# A nanobody on the strands and helices of a TlpA reductase

The surface covered by this nanobody ran from the target's N-terminal stretch, across neighbouring strands and a loop, to the helices on either side. The target was a TlpA family protein disulfide reductase from an uncultured Campylobacter species. Every structure here was predicted and every binding outcome inferred from those predictions, with nothing measured.

Target: ERTLKIEGNDKPLVLFFYTSGCGACKAQVPALNELQASGNALVIGVLGDGKGLEADAAVAREKGIKFPSVSGANSVKYFETIVGGIFGTPTSVIYDKNGKAVKKLIGLYPKSAFETQLKLMN

Starting nanobody: QVQLVESGGGLVQAGGSLRLSCAASGFTFRLSGFHWYRQAPGKEREWVAAIFILFGLTHYADSVKGRFTISRDNAKNTVYLQMNSLKPEDTAVYYCNVELLFLAEAQYDYWGQGTQVTVSS

Co-folded model of the target and the binder:
């Protein structure tokens, strides 16, 4: 998988891949909101089946997402390619502060699974 | 309010270069994906290049890869498109478009007014 370094960022990154009709994705959101709010990682969502910005914002609101997301087709394609493909949602890809992918979590996980990975990076 | 102002278009001989600018205001520049599109007379608008400001990551249409470079100046909230080795088929109105990384409150797809690029043979 490719390195994904953020200029000026010294925090781990979590890319959260989801789709509009995905119940397990909605269930994952509270843990990721808490992770983002703690300041220990940057969380960015990637909505794989976007239908336009207004509709996509409504999906994010319905799922309770409080972290930034992208949904433009060219943007989504790029992110899916970087992580080596997405074959099911939810999928979370965790990058360390140096931009190396360290874990791909396929499916629904408790917040502690993310926190364990972040602690191993220190 | 969001504003995108393109500049830098003009008339240039084939093989020449131009640099387009897109000055942005009214939103969080760092959390944005910027796109350049172009539309030639009688054709549909086509995507040209993108940059995600947060990552500095760039992506190009095959037709411009190796000739065009998209870049940013975070201090000036500006995105650039350096166009080298221009061909008559690059003649079009070029549009800057911003895809905001949406937060659950609101997200908008904003476009500039366009800048004309004309490449003469």
């Amino acid at each position: 998988e490719r390195t994904l370094k953020i200029e000026g960022n010294d925090k781990p990154l979590v890319l959260f891949f989801y789709t509009s009709g995905c119940g397990a994705c909605k269930a994952q959101v509270p843990a990721l909101n808490e992770l983002q709010a703690s300041g220990n990682a940057l969380v960015i969502g990637v909505l794989g089946d976007g239908k336009g910005l207004e509709a996509d914002a409504a999906v994010a609101r319905e799922k309770g997402i409080k972290f930034p997301s992208v949904s433009g087709a060219n943007s989504v394609k790029y992110f899916e390619t970087i992580v080596g493909g997405i074959f099911g949602t939810p999928t979370s890809v965790i990058y360390d502060k140096n931009g190396k992918a360290v874990k791909k979590l396929i499916g629904l996980y408790p917040k502690s699974a993310f926190e364990t990975q972040l602690k191993l990076m220190n | 309010q969001v504003q995108l102002v393109e500049s830098g278009g003009g008339l240039v001989q084939a093989g020449g270069s131009l640099r387009l600018s897109c000055a942005a205001s009214g939103f969080t520049f760092r959390l944005s994906g910027f796109h350049w599109y172009r539309q030639a007379p009688g054709k549909e608008r086509e995507w040209v290049a993108a940059i995600f400001i947060l990552f500095g990551l760039t992506h190009y249409a095959d037709s411009v890869k190796g000739r065009f470079t998209i870049s940013r100046d975070n201090a000036k909230n500006t995105v650039y498109l350096q166009m080298n080795s221009l061909k008559p088929e690059d003649t079009a109105v070029y549009y800057c478009n911003v895809e905001l990384l949406f937060l659950a409150e609101a997200q908008y797809d904003y476009w500039g007014q366009g800048t004309q690029v004309t490449v003469s043979s």

Numbering runs sequentially along each chain, not by an antibody scheme, and residues belong to the nanobody unless marked as the target's. Each mutant was compared with the parent, the best design up to then. Substitutions came in pairs, so neither partner can take sole credit or blame.

## The CDR2 and CDR3 loops

The first mutant combined L54F and F55P in CDR2. L54 had touched target I6, while F55 sat among target L4, I6, L13, I44 and F79. Computed binding went down, and no reliable pose emerged. Proline probably could not fill that greasy pocket and may have bent the loop.

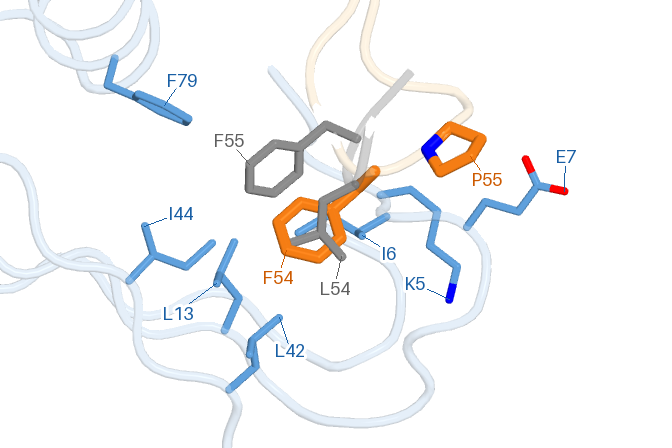
L54F and F55P near target I6, L13 and F79, with old side chains gray, new ones orange and target residues blue. Here and below, any dashes link polar atoms that lie close in one sampled model; only those that persist from model to model count as bonds in the text.

R30G removed a CDR1 side chain that grazed target I6 through N9, and L101R replaced a CDR3 leucine resting on target P68 and V70. The pair was predicted to be damaging. The pose became uncertain, plausibly because a charge had landed on a nonpolar patch.

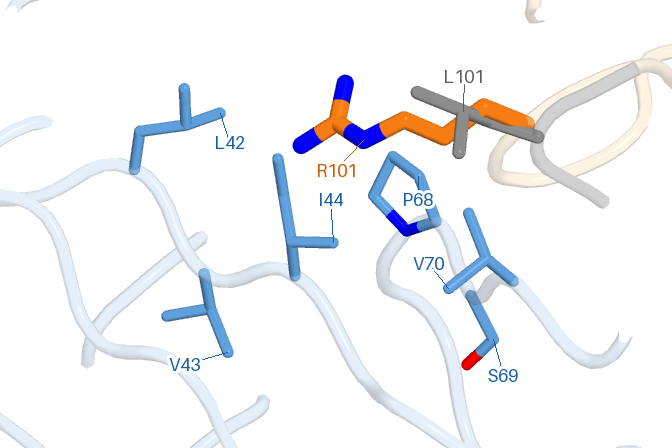
L101R, laid onto the parent's pose, near target I44, P68 and V70.

F55M changed the pocket ring again, while E99L removed CDR3 hydrogen bonds to target S75 and the backbone of target S71 and G72. The modelled interface deteriorated, leaving no dependable placement. Leucine's side chain cannot make those bonds, and flexible methionine may substitute poorly for a ring.

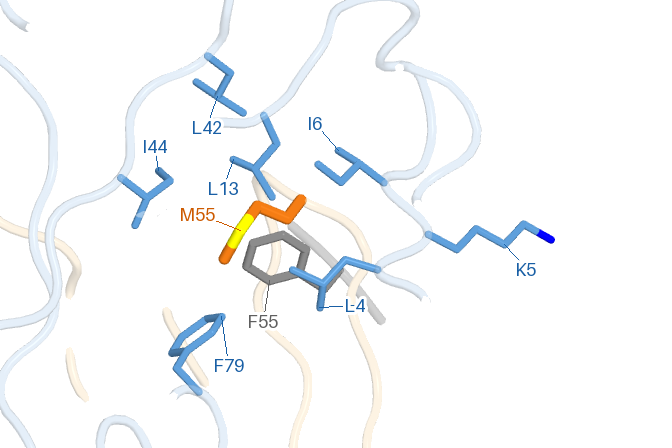
F55M among target L4, I6, L13 and F79.

Y108Q and D109N altered the end of CDR3, where Y108 brushed target L53 and D109 lay against it. These substitutions were expected to hurt. Without a trustworthy pose, the contacts offered no explanation.

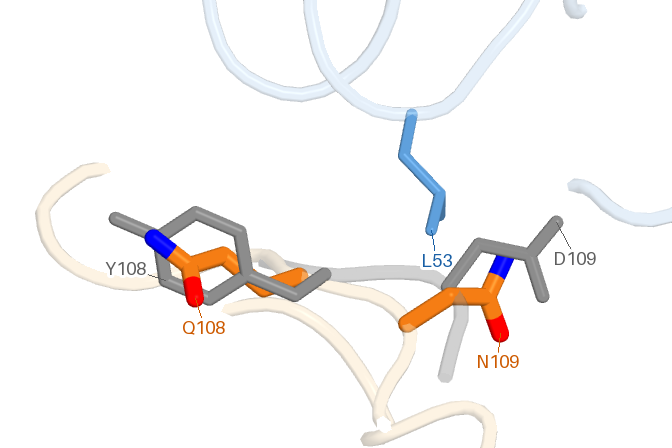
Y108Q and D109N beside target L53.

## CDR3 and the target's central loop

L101F enlarged the residue on target P68 and V70, and A104S changed one touching target R61. Computed binding went up, and this mutant became the parent. F101 kept both contacts and reached target I44, which F55 stopped touching. S104 had no steady partner, and F52 gained target Y78. The larger ring probably covered the nonpolar patch more fully.

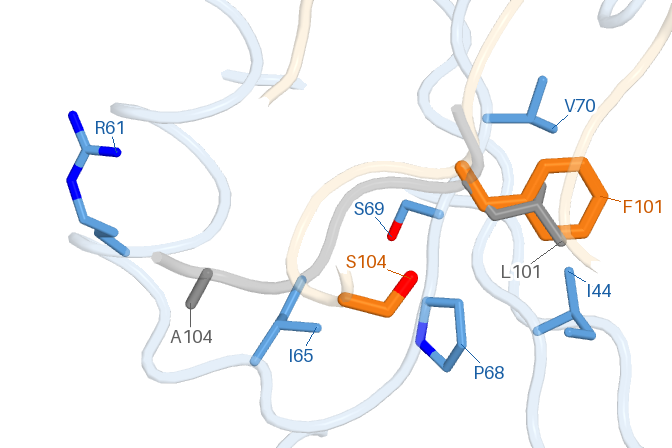
L101F and A104S with target I44, R61, P68 and V70.

Next, F101N replaced that ring on target I44, P68 and V70, and Y108F removed a hydroxyl from the residue skimming target L53. The pair was predicted to be severely damaging, and no convincing pose remained. As with arginine, a polar side chain at 101 seemed ill suited to the patch.

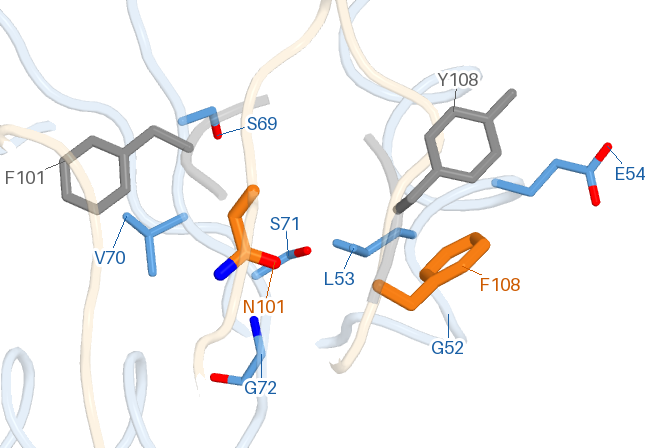
F101N and Y108F near target L53, S69 and V70.

## The flanking helices and nearby pockets

H59Y changed a CDR2 residue leaning on target Y78, and L100P a CDR3 residue only just touching target S69. The modelled interface improved, and both were carried forward. Y59 stayed on target Y78, P100 met target L53, and F55 regained target I44. Tyrosine may have offered a broader ring surface, while proline may have steadied CDR3.

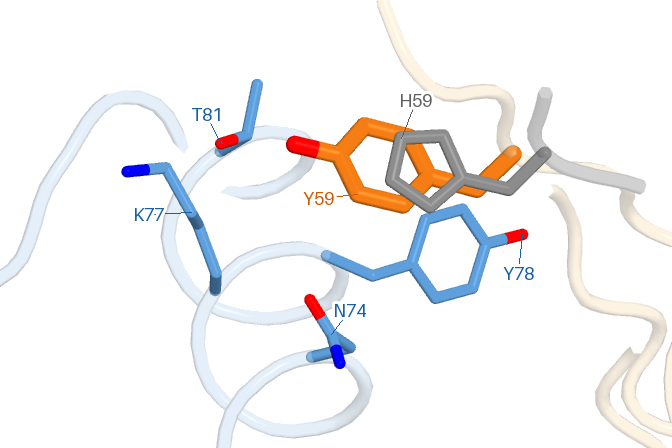
H59Y beside target K77 and Y78.

F52D put an acid in place of a CDR2 ring contacting target V70, S75, Y78 and F79. With it came Q107Y, at a position glancing off target L53 and E54. Computed binding fell sharply, with no reliable pose. Burying a charge among those largely nonpolar neighbours was probably costly.

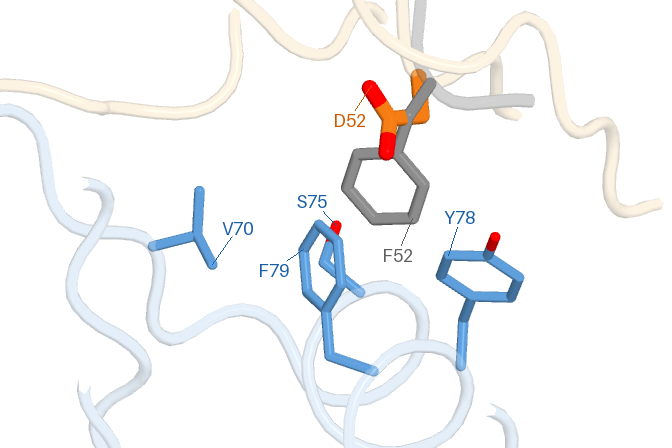
F52D facing target V70, S75, Y78 and F79.

Y59W and F102W enlarged two rings. Y59 had rested on target Y78, while F102 nestled among target L47, L53, D56, A57, A60 and S69 through S71, with a backbone hydrogen bond to target S69. The change was expected to hurt. W59 touched target S75 and Y78, but W102 merely skimmed target F67 through S69, suggesting that the pocket could not take a bigger ring.

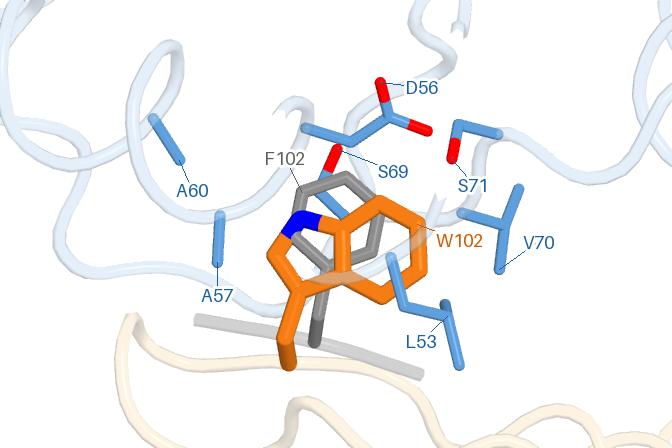
F102W with target L53, A57, A60 and S69.

F55K introduced a charge into the pocket around target I6, L13 and F79, while L103F enlarged a CDR3 residue lying along target K66, F67 and P68. The modelled interface deteriorated badly, and the nanobody could not be placed with confidence. Lysine probably found nothing there to compensate for losing water.

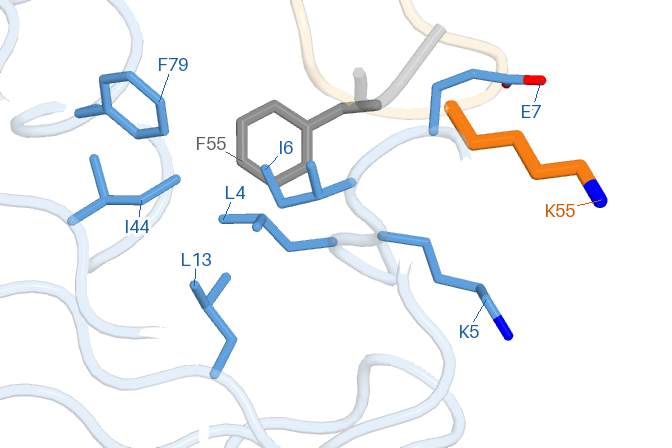
F55K among target L4, I6, L13 and F79.

F52Y added a hydroxyl to the ring on target V70, S75, Y78 and F79, and F102Y did likewise in the pocket by target A57 and A60. Computed binding dropped steeply. Y52 hydrogen-bonded to target S75 but lost target V70 and F79. Y102 left its pocket for target F67 and P68, which L103 lost, and F101 took over the backbone bond to target S69. New hydrogen bonds apparently did not repay the lost packing.

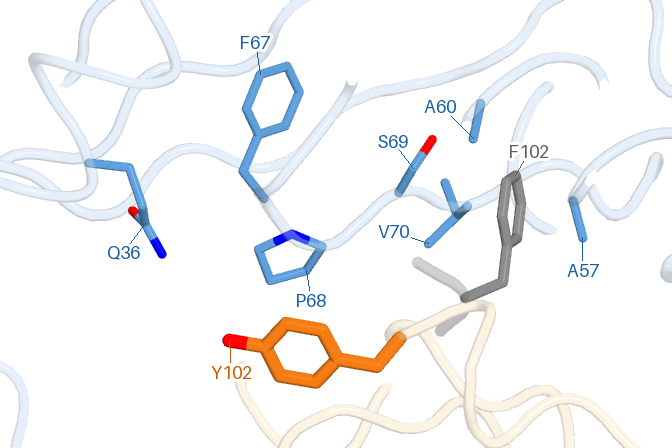
F102Y with target A57, A60, F67 and P68.

F55Y altered the ring in the target L13 pocket, and Y59R replaced the one on target Y78. Together they were predicted to be highly damaging. Y55 shifted to target S75, Y78 and F79, hydrogen-bonding to the serine, while R59 held no lasting contact. F52 lost target S75 and F79, and framework W47 lost target N74. The hydroxyl may have drawn the ring out of its greasy site.

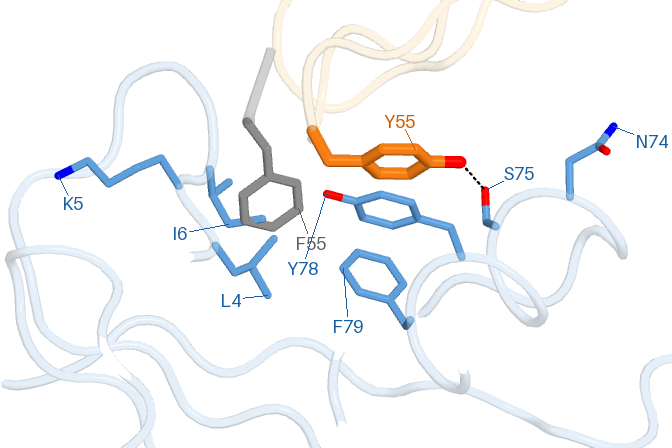
F55Y with target I6, S75, Y78 and F79.

F102Y, at the pocket by target A60, was then paired with E99W, which removed the hydrogen bonds to target S71, G72 and S75. Computed binding again went far down, this time without a credible pose. Both positions probably had too little room for the extra bulk.

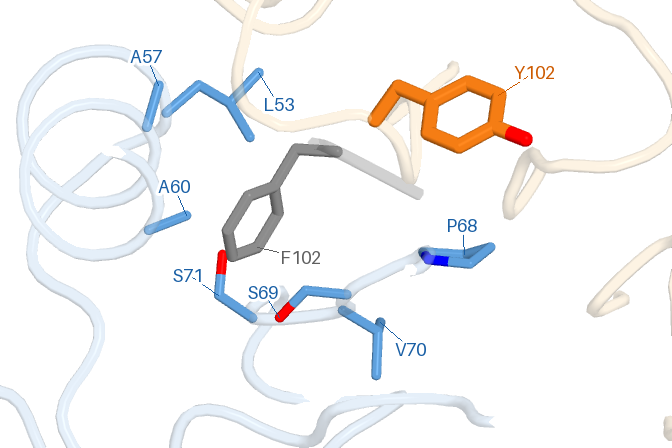
F102Y near target A57, A60 and S69.

Y59D replaced the ring on target Y78, and D109Q changed a residue now in faint contact with target L53. The modelled interface deteriorated. Both contacts persisted and F101 gained target S69, so the cause was unclear, though aspartate offers less surface than tyrosine.

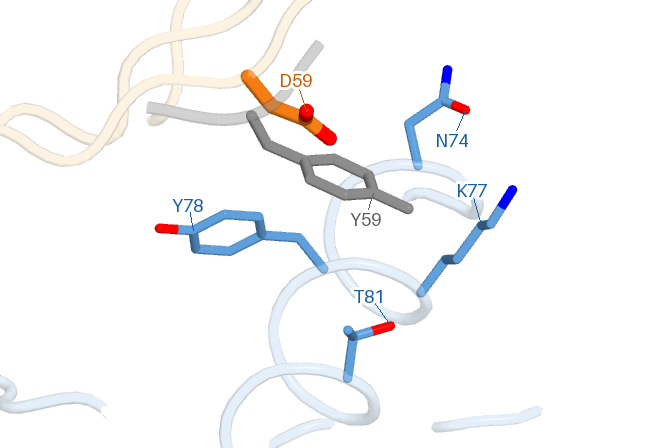
Y59D beside target K77 and Y78.

## CDR1, CDR2 and the target's N-terminal stretch

L54I reshaped the residue on target I6, and L57S shortened one touching target L4 and Y78. The pair was predicted to be strongly advantageous and became the new parent. I54 kept target I6 and added a backbone hydrogen bond with target E7, while S57 hydrogen-bonded to target Y78. L31 and F101 gained target P68 and S69 respectively, though E99 lost its bond to target S71. Isoleucine favors extended backbones, which may have aided pairing with this stretch.

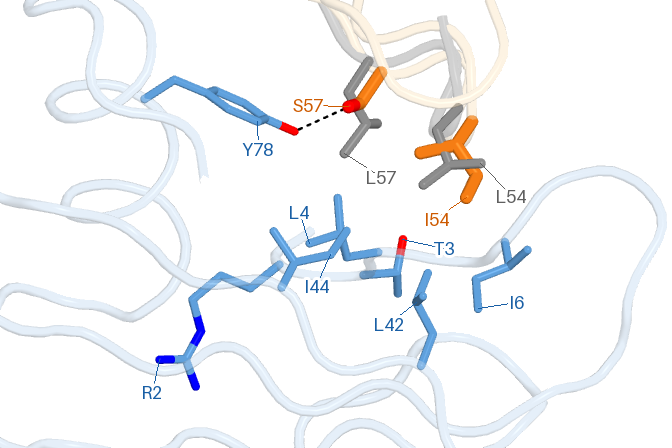
L54I and L57S with target L4, I6 and Y78.

L31F enlarged the CDR1 residue on target P68, and F55V shrank the ring filling the target L13 pocket. Computed binding went down heavily. F31 found no stable contact, and V55 kept only target L4. Valine was probably too short to fill the pocket.

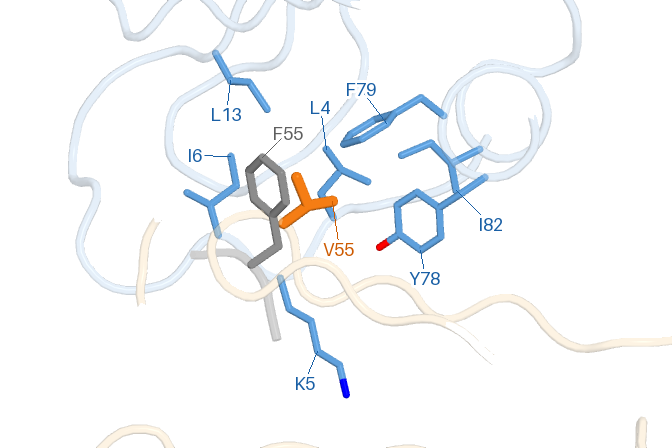
F55V with target L4, I6, L13 and F79.

L31P changed the same contact with target P68, alongside D109G at the fringe of target L53. This was expected to hurt greatly. P31 made no steady contact, and G109 stayed marginal. R30 lost a hydrogen bond to the target E7 backbone, F55 lost target I44, and F101 lost target S69. Proline may have distorted CDR1, or glycine loosened CDR3.

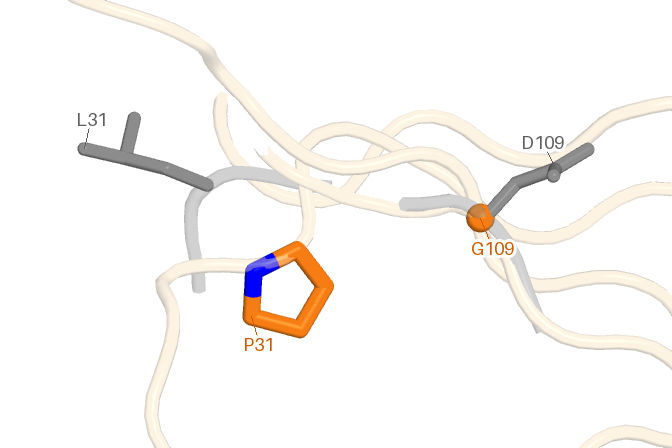
L31P and D109G, with the parent laid onto the mutant's pose and no target residue close enough to draw.

F52V trimmed the ring on target S75, Y78 and F79, while G56Y added a side chain to CDR2 where glycine had grazed target E7. The modelled interface deteriorated markedly. V52 retained only target F79, and Y56 found no lasting partner. Framework N74 gained a hydrogen bond to target E7, but I54 lost its own, and L31 left target P68. Lost ring surface and a less pliable turn could both have contributed.

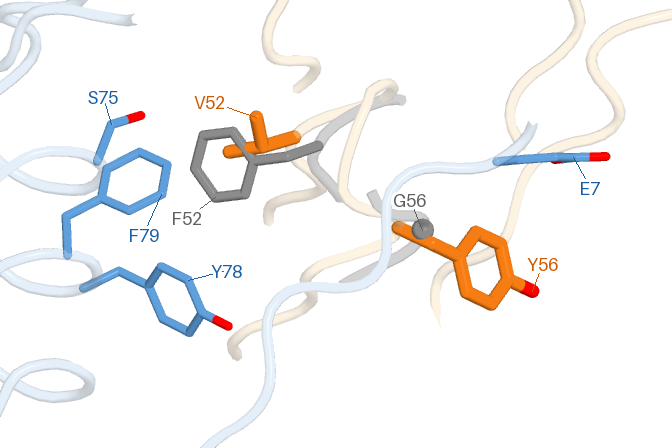
F52V and G56Y near target E7, S75, Y78 and F79.

## What the target wants

The best design carried L54I, L57S, H59Y, L100P, L101F and A104S. It had a confidently modelled interface and was predicted to bind far better than the starting nanobody.

Final nanobody: QVQLVESGGGLVQAGGSLRLSCAASGFTFRLSGFHWYRQAPGKEREWVAAIFIIFGSTYYADSVKGRFTISRDNAKNTVYLQMNSLKPEDTAVYYCNVEPFFLSEAQYDYWGQGTQVTVSS

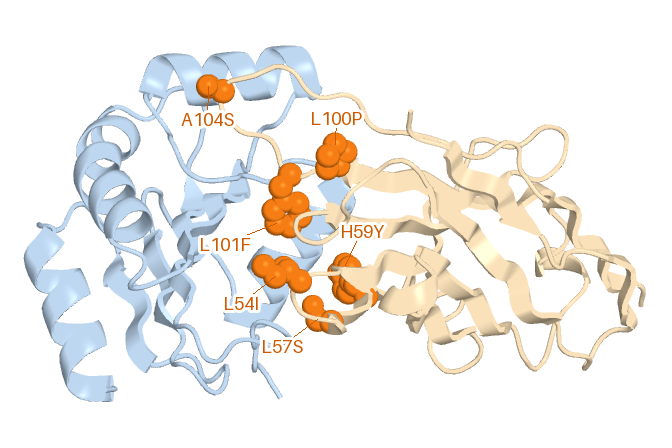
The final complex, with the target pale blue, the nanobody pale orange and the substituted side chains as orange spheres.

The predictions favor a core of phenylalanines: F55 in the pocket of target L4, I6, L13, I44 and F79; F52 against target Y78 and F79; F101 over target I44, P68 and V70; and F102 between target A57, A60 and the S69 loop. Around them, they favor leucines at 31 and 103 on target P68, proline at 100 by target L53, and tyrosine at 59 on target Y78.

The favored polar contacts are backbone bonds from I54 to target E7 and from F102 to target S69, a small hydroxyl side chain at 57 for target Y78, glutamate at 99 for target G72 and S75, and a salt bridge from framework R72 to target E7.

With the caveat that all evidence came from pairs, the predictions argue against charged or polar residues at the four core positions, even tyrosine at 52, 55 or 102. They also disfavor shrinking 52 or 55, enlarging 102, and putting a hydrophobic residue at 99.